# Fitting a nanobody to the helical face of a HEAT repeat protein

This site on a HEAT repeat domain-containing protein from Rhodospirillales mixes two kinds of chemistry. Its helices expose alanines and larger aliphatic side chains beside charged groups, so a binder has to cover nonpolar surface without stranding a charge away from water.

Target sequence: MMARNNSLDSVEKARLLRGLAFRVHRKQPCPEALAEMLGEESRGGRHRIFSAALDLISEEGVLPALQAIDLIGDEAAAIMAAVLDANDHRLLSAALGRLADHIERTA

Starting nanobody (VHH): QLQLVESGGGLVQAGGSLRLSCTASGSTKYMGWFRQGPGKEREFVASITWSDGSTYYVDSVKGRFTISRDNAKNTLYLQMNSLKSEDTAVYYCAAALDLLSVFDWHWGKGTRVTVSS

Modelled complex:
Amino acid sequence: MMARNNSLDSVEKARLLRGLAFRVHRKQPCPEALAEMLGEESRGGRHRIFSAALDLISEEGVLPALQAIDLIGDEAAAIMAAVLDANDHRLLSAALGRLADHIERTA
Amino acid sequence: QLQLVESGGGLVQAGGSLRLSCTASGSTKYMGWFRQGPGKEREFVASITWSDGSTYYVDSVKGRFTISRDNAKNTLYLQMNSLKSEDTAVYYCAAALDLLSVFDWHWGKGTRVTVSS
Repeated sequence: MMARNNSLDSVEKARLLRGLAFRVHRKQPCPEALAEMLGEESRGGRHRIFSAALDLISEEGVLPALQAIDLIGDEAAAIMAAVLDANDHRLLSAALGRLADHIERTA
Repeated sequence: QLQLVESGGGLVQAGGSLRLSCTASGSTKYMGWFRQGPGKEREFVASITWSDGSTYYVDSVKGRFTISRDNAKNTLYLQMNSLKSEDTAVYYCAAALDLLSVFDWHWGKGTRVTVSS
């Protein structure tokens, strides 16, 4: 199998999104939850992809970071921006879970 | 039942302009335009959100297309300038009724745009 080390497959994307949803459900602020999760993934491999996304969290915000690692495409980006702006951890957790489900259905 | 009725499609020469309209029969929280070119899958074009009026565009239309909404008329617009042959498609109005309907879109019937050289 000739998979590229610097890209995520659908299973990995869904796992990351559900991990983020879980942390957000437990009331961890989304930027902190994402940074902690990507920091852990960076130490486990594919450091360059996750390192760039980590920088984006502090510089540009959560949504650009999610786009940079292809967890959110153009179709979902504007709606997810509105979800993030609502500042409602239960809504955000639910939306992240639905995104993960969508990725698995369309893989 | 939410209904979306598009209008304004037609034949236009390359470099020309066209304005699409979509009237919604009820309240929505998020609206957008998608398009489907000949032999292609439906693709996102532009969107506008309820909470702050934010717009989002796919890169291929940035600077050429403008999405807008008239809340009083419950109408969504897409102003298309500097049209290219690759913009030829059926354009669909789409709406999501709440933020958890991210992938459960209501669709209009579509309006055809043909860009001739």

Numbering is sequential along each chain and follows no antibody scheme. All structures and binding effects here are model predictions, and experiments might show otherwise. Each design is made from and compared with the reference, the best design so far, which is initially the starting nanobody.

## CDR3 and the neighbouring sheet

Binder Leu100 rests on target Leu91, Ala94 and Ala95 and makes a backbone hydrogen bond to target Arg98. Changing Leu100 to Ile decreases predicted affinity. No reliable bound structure emerges, but branching closer to the backbone may fit this shallow patch poorly.

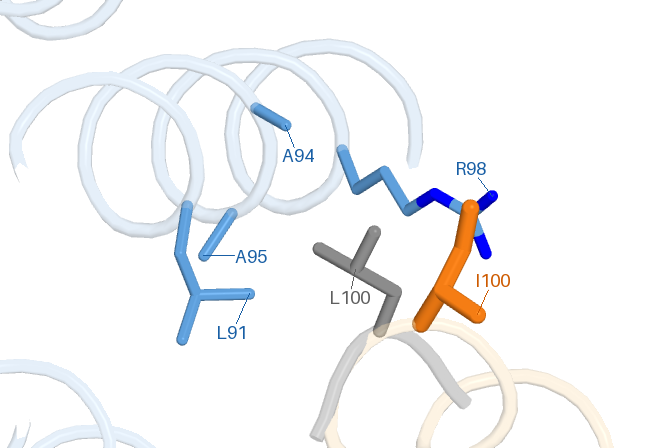
Leu100 to Ile, overlaid on the reference pose, with the old side chain gray, the new one orange and target Leu91, Ala94, Ala95 and Arg98 blue. In every panel, a dashed line is a polar contact in that particular model; the text counts only contacts that most of the models share.

Binder Ser47 only grazes target Ala78. The Ser47 to Ala form is predicted to grip the target less tightly. Its placement is uncertain, and so faint an original contact does not explain the loss.

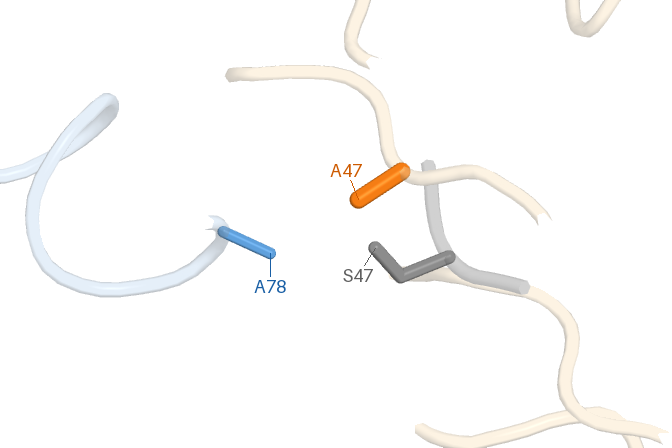
Ser47 to Ala beside target Ala78.

Binder Leu99 lies against target Ala82, Val83 and Leu91, next to the patch under binder Leu100. With Leu99 to Tyr and Leu100 to Met, the complex is expected to form less readily. The model settles on no pose, and either change could disturb the fit.

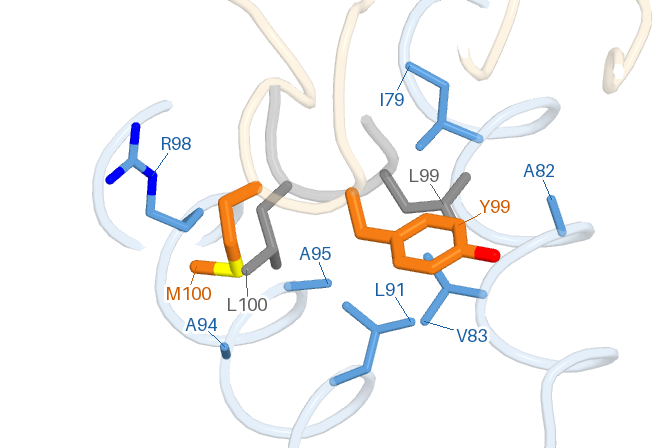
Leu99 to Tyr and Leu100 to Met near target Ala82, Val83, Leu91 and Ala95.

The next design pairs Ser47 to Lys, near target Ala78, with Phe103 to Val, replacing a ring that meets target Glu75, Ala76, Leu99 and His102. The pair impairs modelled binding and leaves the geometry unresolved. Crowding by lysine and loss of the ring are both plausible causes.

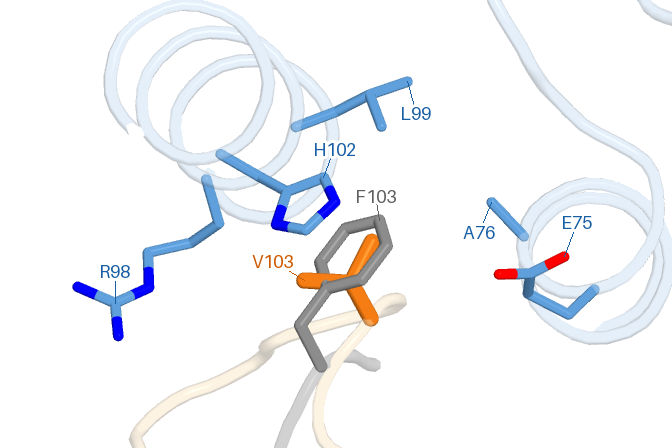
Phe103 to Val with target Glu75, Ala76, Leu99 and His102.

Binder Tyr56 hydrogen-bonds to target Gln67 and covers target Ala77 and Ala78. For Tyr56 to Ile, the computed binding outlook is negative. New contacts cannot be assigned, though isoleucine presumably lacks both the polar reach and the flat face this spot uses.

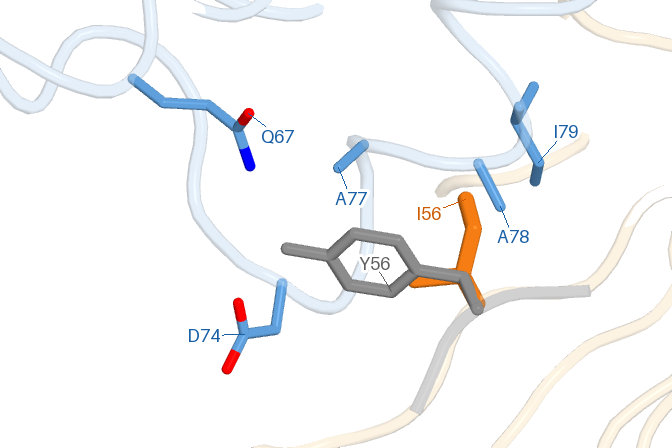
Tyr56 to Ile, overlaid on the reference pose, near target Gln67, Ala77 and Ala78.

Binder Trp105 donates a hydrogen bond to target Glu75 and leans on target Ile79. Predicted engagement of the target by the Trp105 to Asn variant wanes, with no dependable pose. Asparagine can also donate a hydrogen bond, but is probably too short to replace the indole.

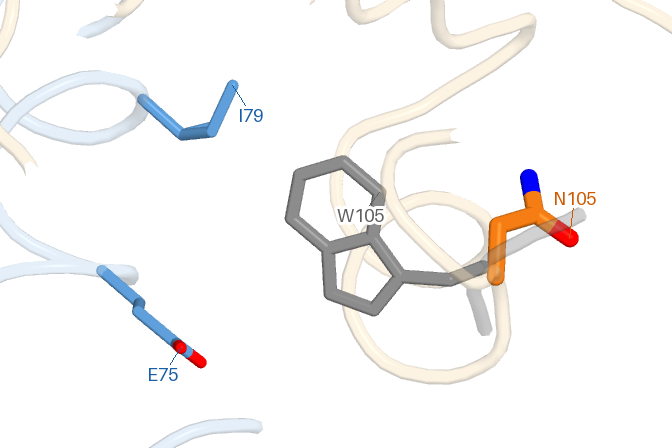
Trp105 to Asn beside target Glu75 and Ile79.

Leu100 to Trp puts a double ring where leucine meets target Leu91, Ala94 and Ala95. The change decreases computed affinity. The binder cannot be placed with confidence, and the indole may simply be too bulky here.

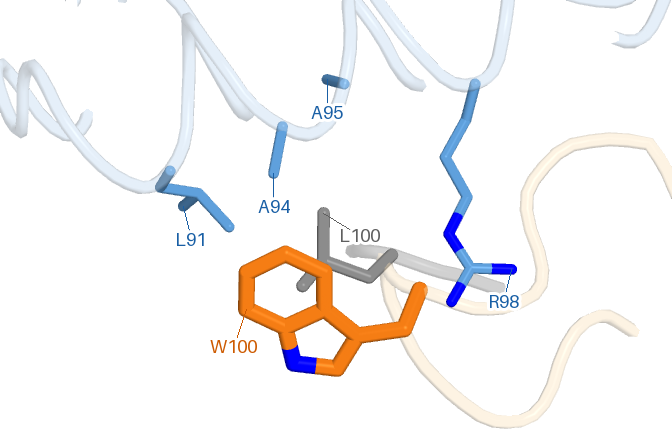
Leu100 to Trp with target Leu91, Ala94, Ala95 and Arg98.

Binder Lys29 has no lasting target contact, whereas Trp105 touches target Glu75 and Ile79. The form carrying Lys29 to Asp and Trp105 to Phe grips less tightly in the model, and its pose is unclear. Losing the indole NH could matter, but the charge reversal cannot be excluded.

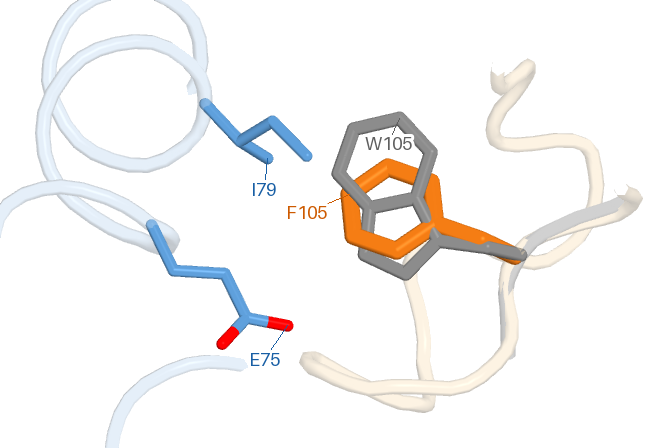
Trp105 to Phe, overlaid on the reference pose, beside target Glu75 and Ile79.

Tyr56 to Lys puts a flexible cation in place of the phenol that contacts target Gln67, Ala77 and Ala78. The complex is predicted to form less readily. No trustworthy structure results, but as with isoleucine, the missing ring and hydroxyl are a likely cause.

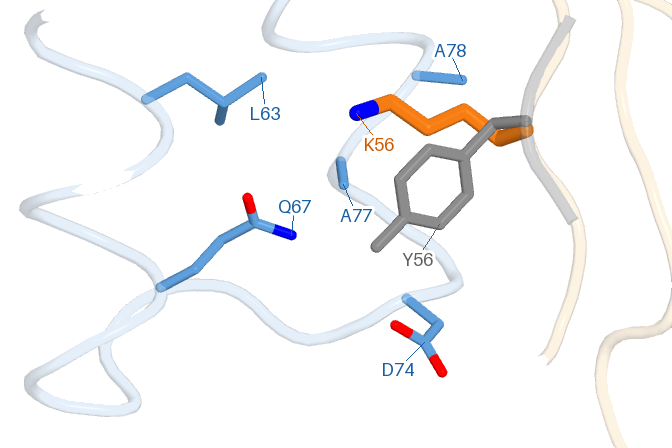
Tyr56 to Lys, overlaid on the reference pose, near target Gln67, Asp74, Ala77 and Ala78.

Ser51 to Ile alters a residue with no steady partner, while Leu100 to Tyr alters the contact with target Leu91, Ala94 and Ala95. Together they impair predicted binding and give no clear pose. A poor fit for tyrosine would agree with the other changes at binder position 100, although this design does not isolate it.

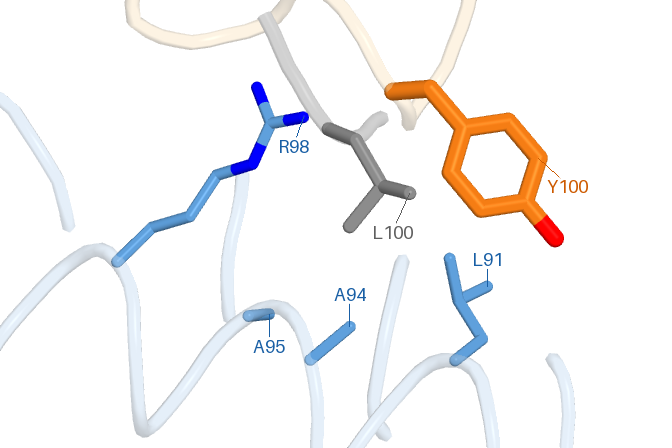
Leu100 to Tyr, overlaid on the reference pose, with target Leu91, Ala94, Ala95 and Arg98.

## The CDR2 edge and the CDR3 contacts

Binder Thr49 brushes target Ala78 and Ala82, and binder Asp52 sits near the like charge of target Asp85. For Thr49 to Val with Asp52 to Ser, the computed binding outlook is positive, and this design becomes the reference. Val49 now packs against target Ala82, while Ser52 lightly touches target Asp85. Better nonpolar contact and relief of repulsion may both contribute.

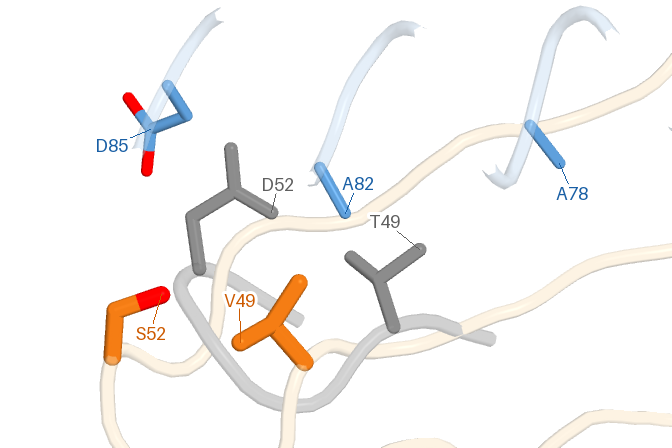
Thr49 to Val and Asp52 to Ser with target Ala78, Ala82 and Asp85.

Trp105 to Phe, now alone, changes the ring at target Glu75 and Ile79. Predicted engagement wanes sharply. Phenylalanine touches both residues but makes no hydrogen bond. Binder Phe44, Tyr56 and Val58 lose their respective contacts with target Glu75, Ala77 and Asp74, while binder Tyr30 gains target Ala78 and binder Val102 gains target Ala76. The indole's hydrogen bond therefore seems to help seat the whole binder.

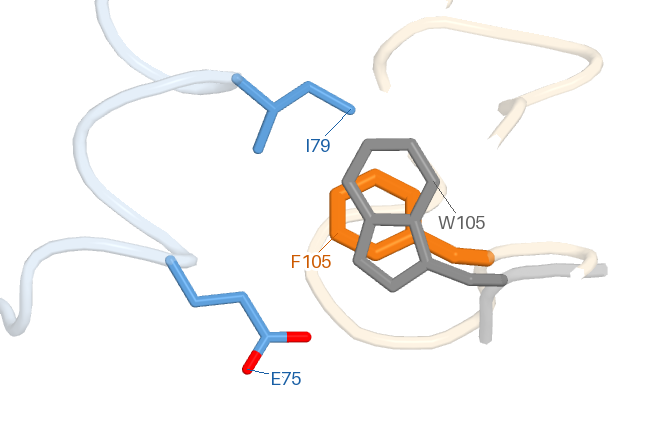
Trp105 to Phe beside target Glu75 and Ile79.

Leu99 to Ile and Phe103 to Ile alter two binder contacts, the first with target Ala82, Val83 and Leu91, the second with target Glu75, Ala76, Leu99 and His102. The changes greatly decrease predicted affinity. No credible pose remains, and this design alone cannot apportion the loss.

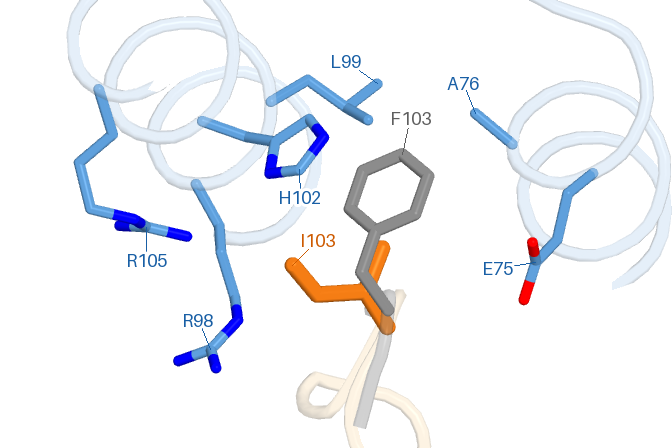
Phe103 to Ile among target Glu75, Ala76, Leu99 and His102.

Leu99 to Ile by itself reshapes the binder side chain facing target Ala82, Val83 and Leu91. This form is predicted to grip about as tightly, and the reference keeps leucine. Isoleucine only skims those residues and target Ile79, which suggests that close packing here is not critical.

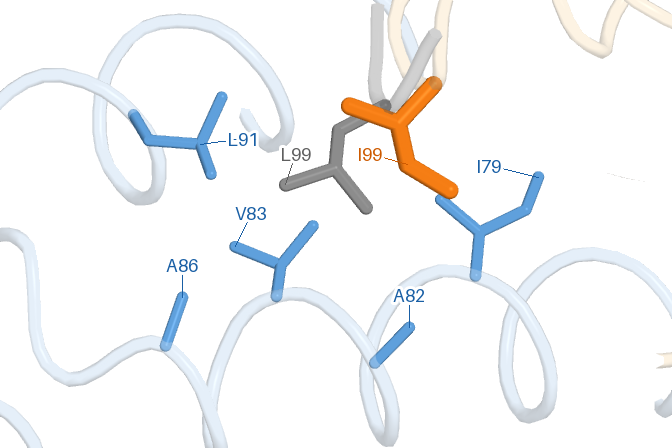
Leu99 to Ile near target Ile79, Ala82, Val83 and Leu91.

In the reference, binder Ser54 hydrogen-bonds to target Asp85. With Ser54 to Lys, the complex is expected to form less readily. Lysine finds no stable partner despite its opposite charge, probably because a short hydroxyl suits the spacing better than a long, mobile chain.

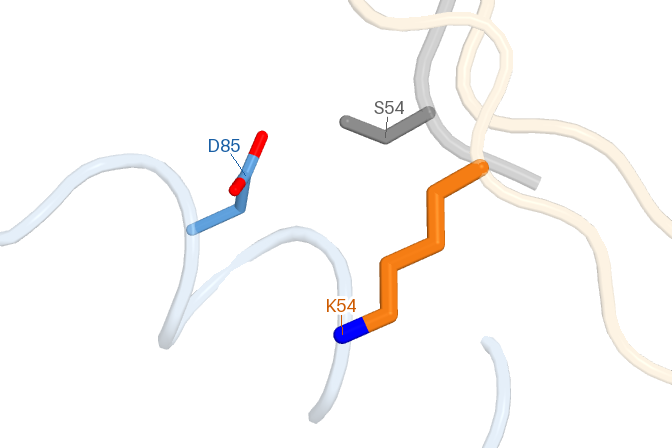
Ser54 to Lys beside target Asp85.

## Around target Ala76 and Ile79

Binder Val102 rests on target Ile79, and binder Leu100 still covers target Leu91, Ala94 and Ala95. Combining Leu100 to Asp with Val102 to Tyr severely impairs modelled binding. The new contacts are unknown, but a charge on nonpolar surface, an oversized ring or both could be responsible.

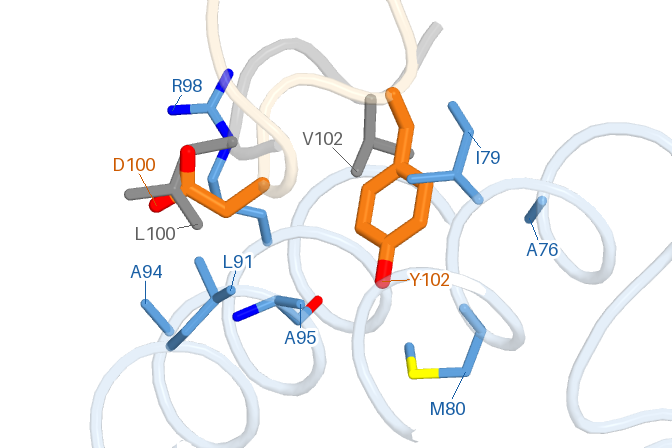
Leu100 to Asp and Val102 to Tyr near target Ala76, Ile79, Leu91 and Ala95.

Phe103 to Ile on its own removes the ring lying against target Glu75, Ala76, Leu99 and His102. The predicted binding outlook is strongly negative, with no well-defined complex. This change could thus account for the earlier loss alongside Leu99 to Ile. Smaller branched side chains apparently cannot span the two helices as phenylalanine does.

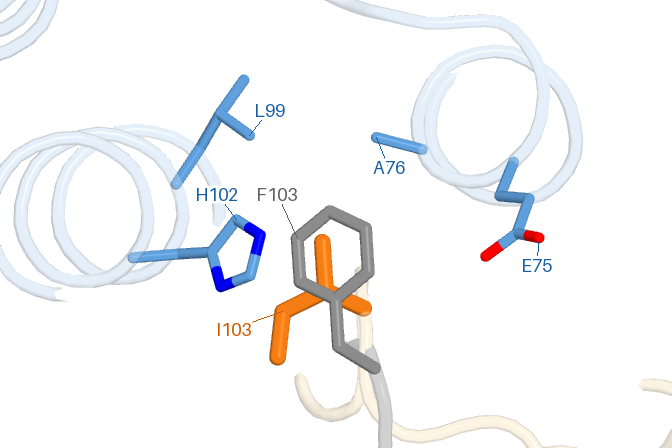
Phe103 to Ile with target Glu75, Ala76, Leu99 and His102.

Binder Tyr30 contacts target Ala82 in the reference. Modelled engagement by the Tyr30 to Leu variant intensifies, and it becomes the reference. Leu30 reaches both target Ile79 and Ala82. Binder Tyr56 also gains a hydrogen bond to target Asp74, while binder Val102 leaves target Ile79. A compact aliphatic group may let the binder settle better on this helix.

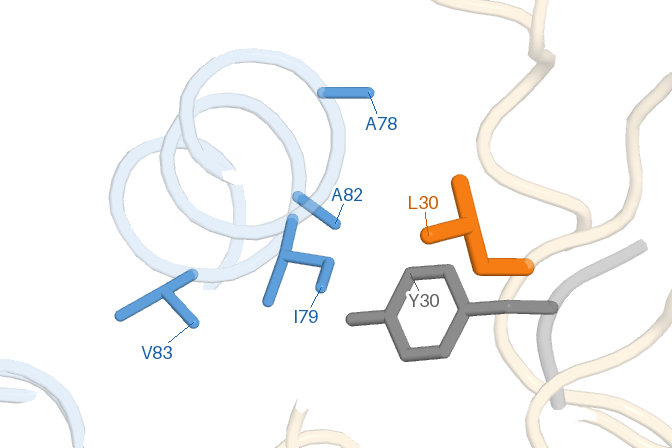
Tyr30 to Leu with target Ala78, Ile79, Ala82 and Val83.

Binder Ala96 makes no consistent contact with the target. Changing Ala96 to Leu increases predicted affinity, and the change is kept. Leu96 presses on target Ile79, and binder Val102 picks up target Arg98. The longer side chain probably fills space that a methyl group leaves empty.

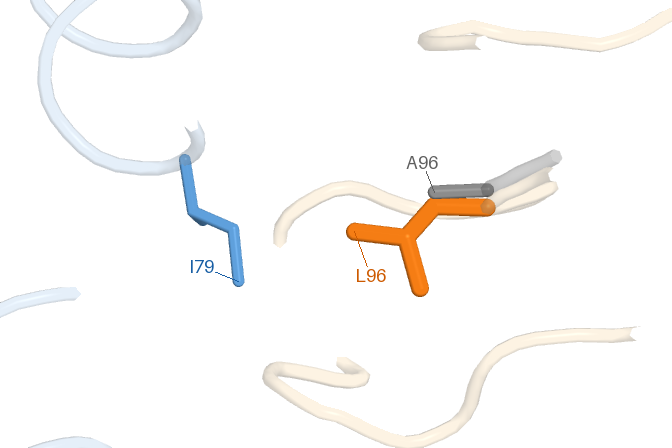
Ala96 to Leu beside target Ile79.

## The whole interface

The best design carries Tyr30 to Leu, Thr49 to Val, Asp52 to Ser and Ala96 to Leu. Its predicted binding is far better than that of the starting nanobody, and its interface is modelled with confidence.

Final sequence: QLQLVESGGGLVQAGGSLRLSCTASGSTKLMGWFRQGPGKEREFVASIVWSSGSTYYVDSVKGRFTISRDNAKNTLYLQMNSLKSEDTAVYYCAALLDLLSVFDWHWGKGTRVTVSS

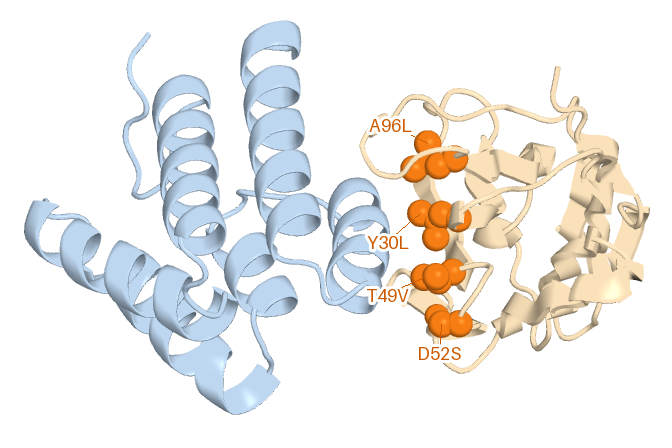
The final complex, with the target pale blue, the binder pale orange and the side chains that differ from the start as orange spheres.

The predictions favor aliphatic cover over target Ile79 and Ala82, supplied by binder Leu30, Leu96 and Val49. Beside target Asp85 they favor short, neutral donors, with binder Ser52 and Ser54 both hydrogen-bonding to it in the final model. Val49 and Ser52 are supported only as a pair.

They also favor three aromatic binder residues: Tyr56 bonding to target Gln67 and Asp74, Phe103 bridging the helices, and Trp105 bonding to target Glu75. Binder position 100 does best with leucine and position 47 with serine, while position 99 accepts leucine or isoleucine.

On this computed evidence, the changes to avoid in the binder are shrinking those aromatics or removing their donors, reshaping Leu100, and placing lysine at position 54 or, probably, an acid at position 52.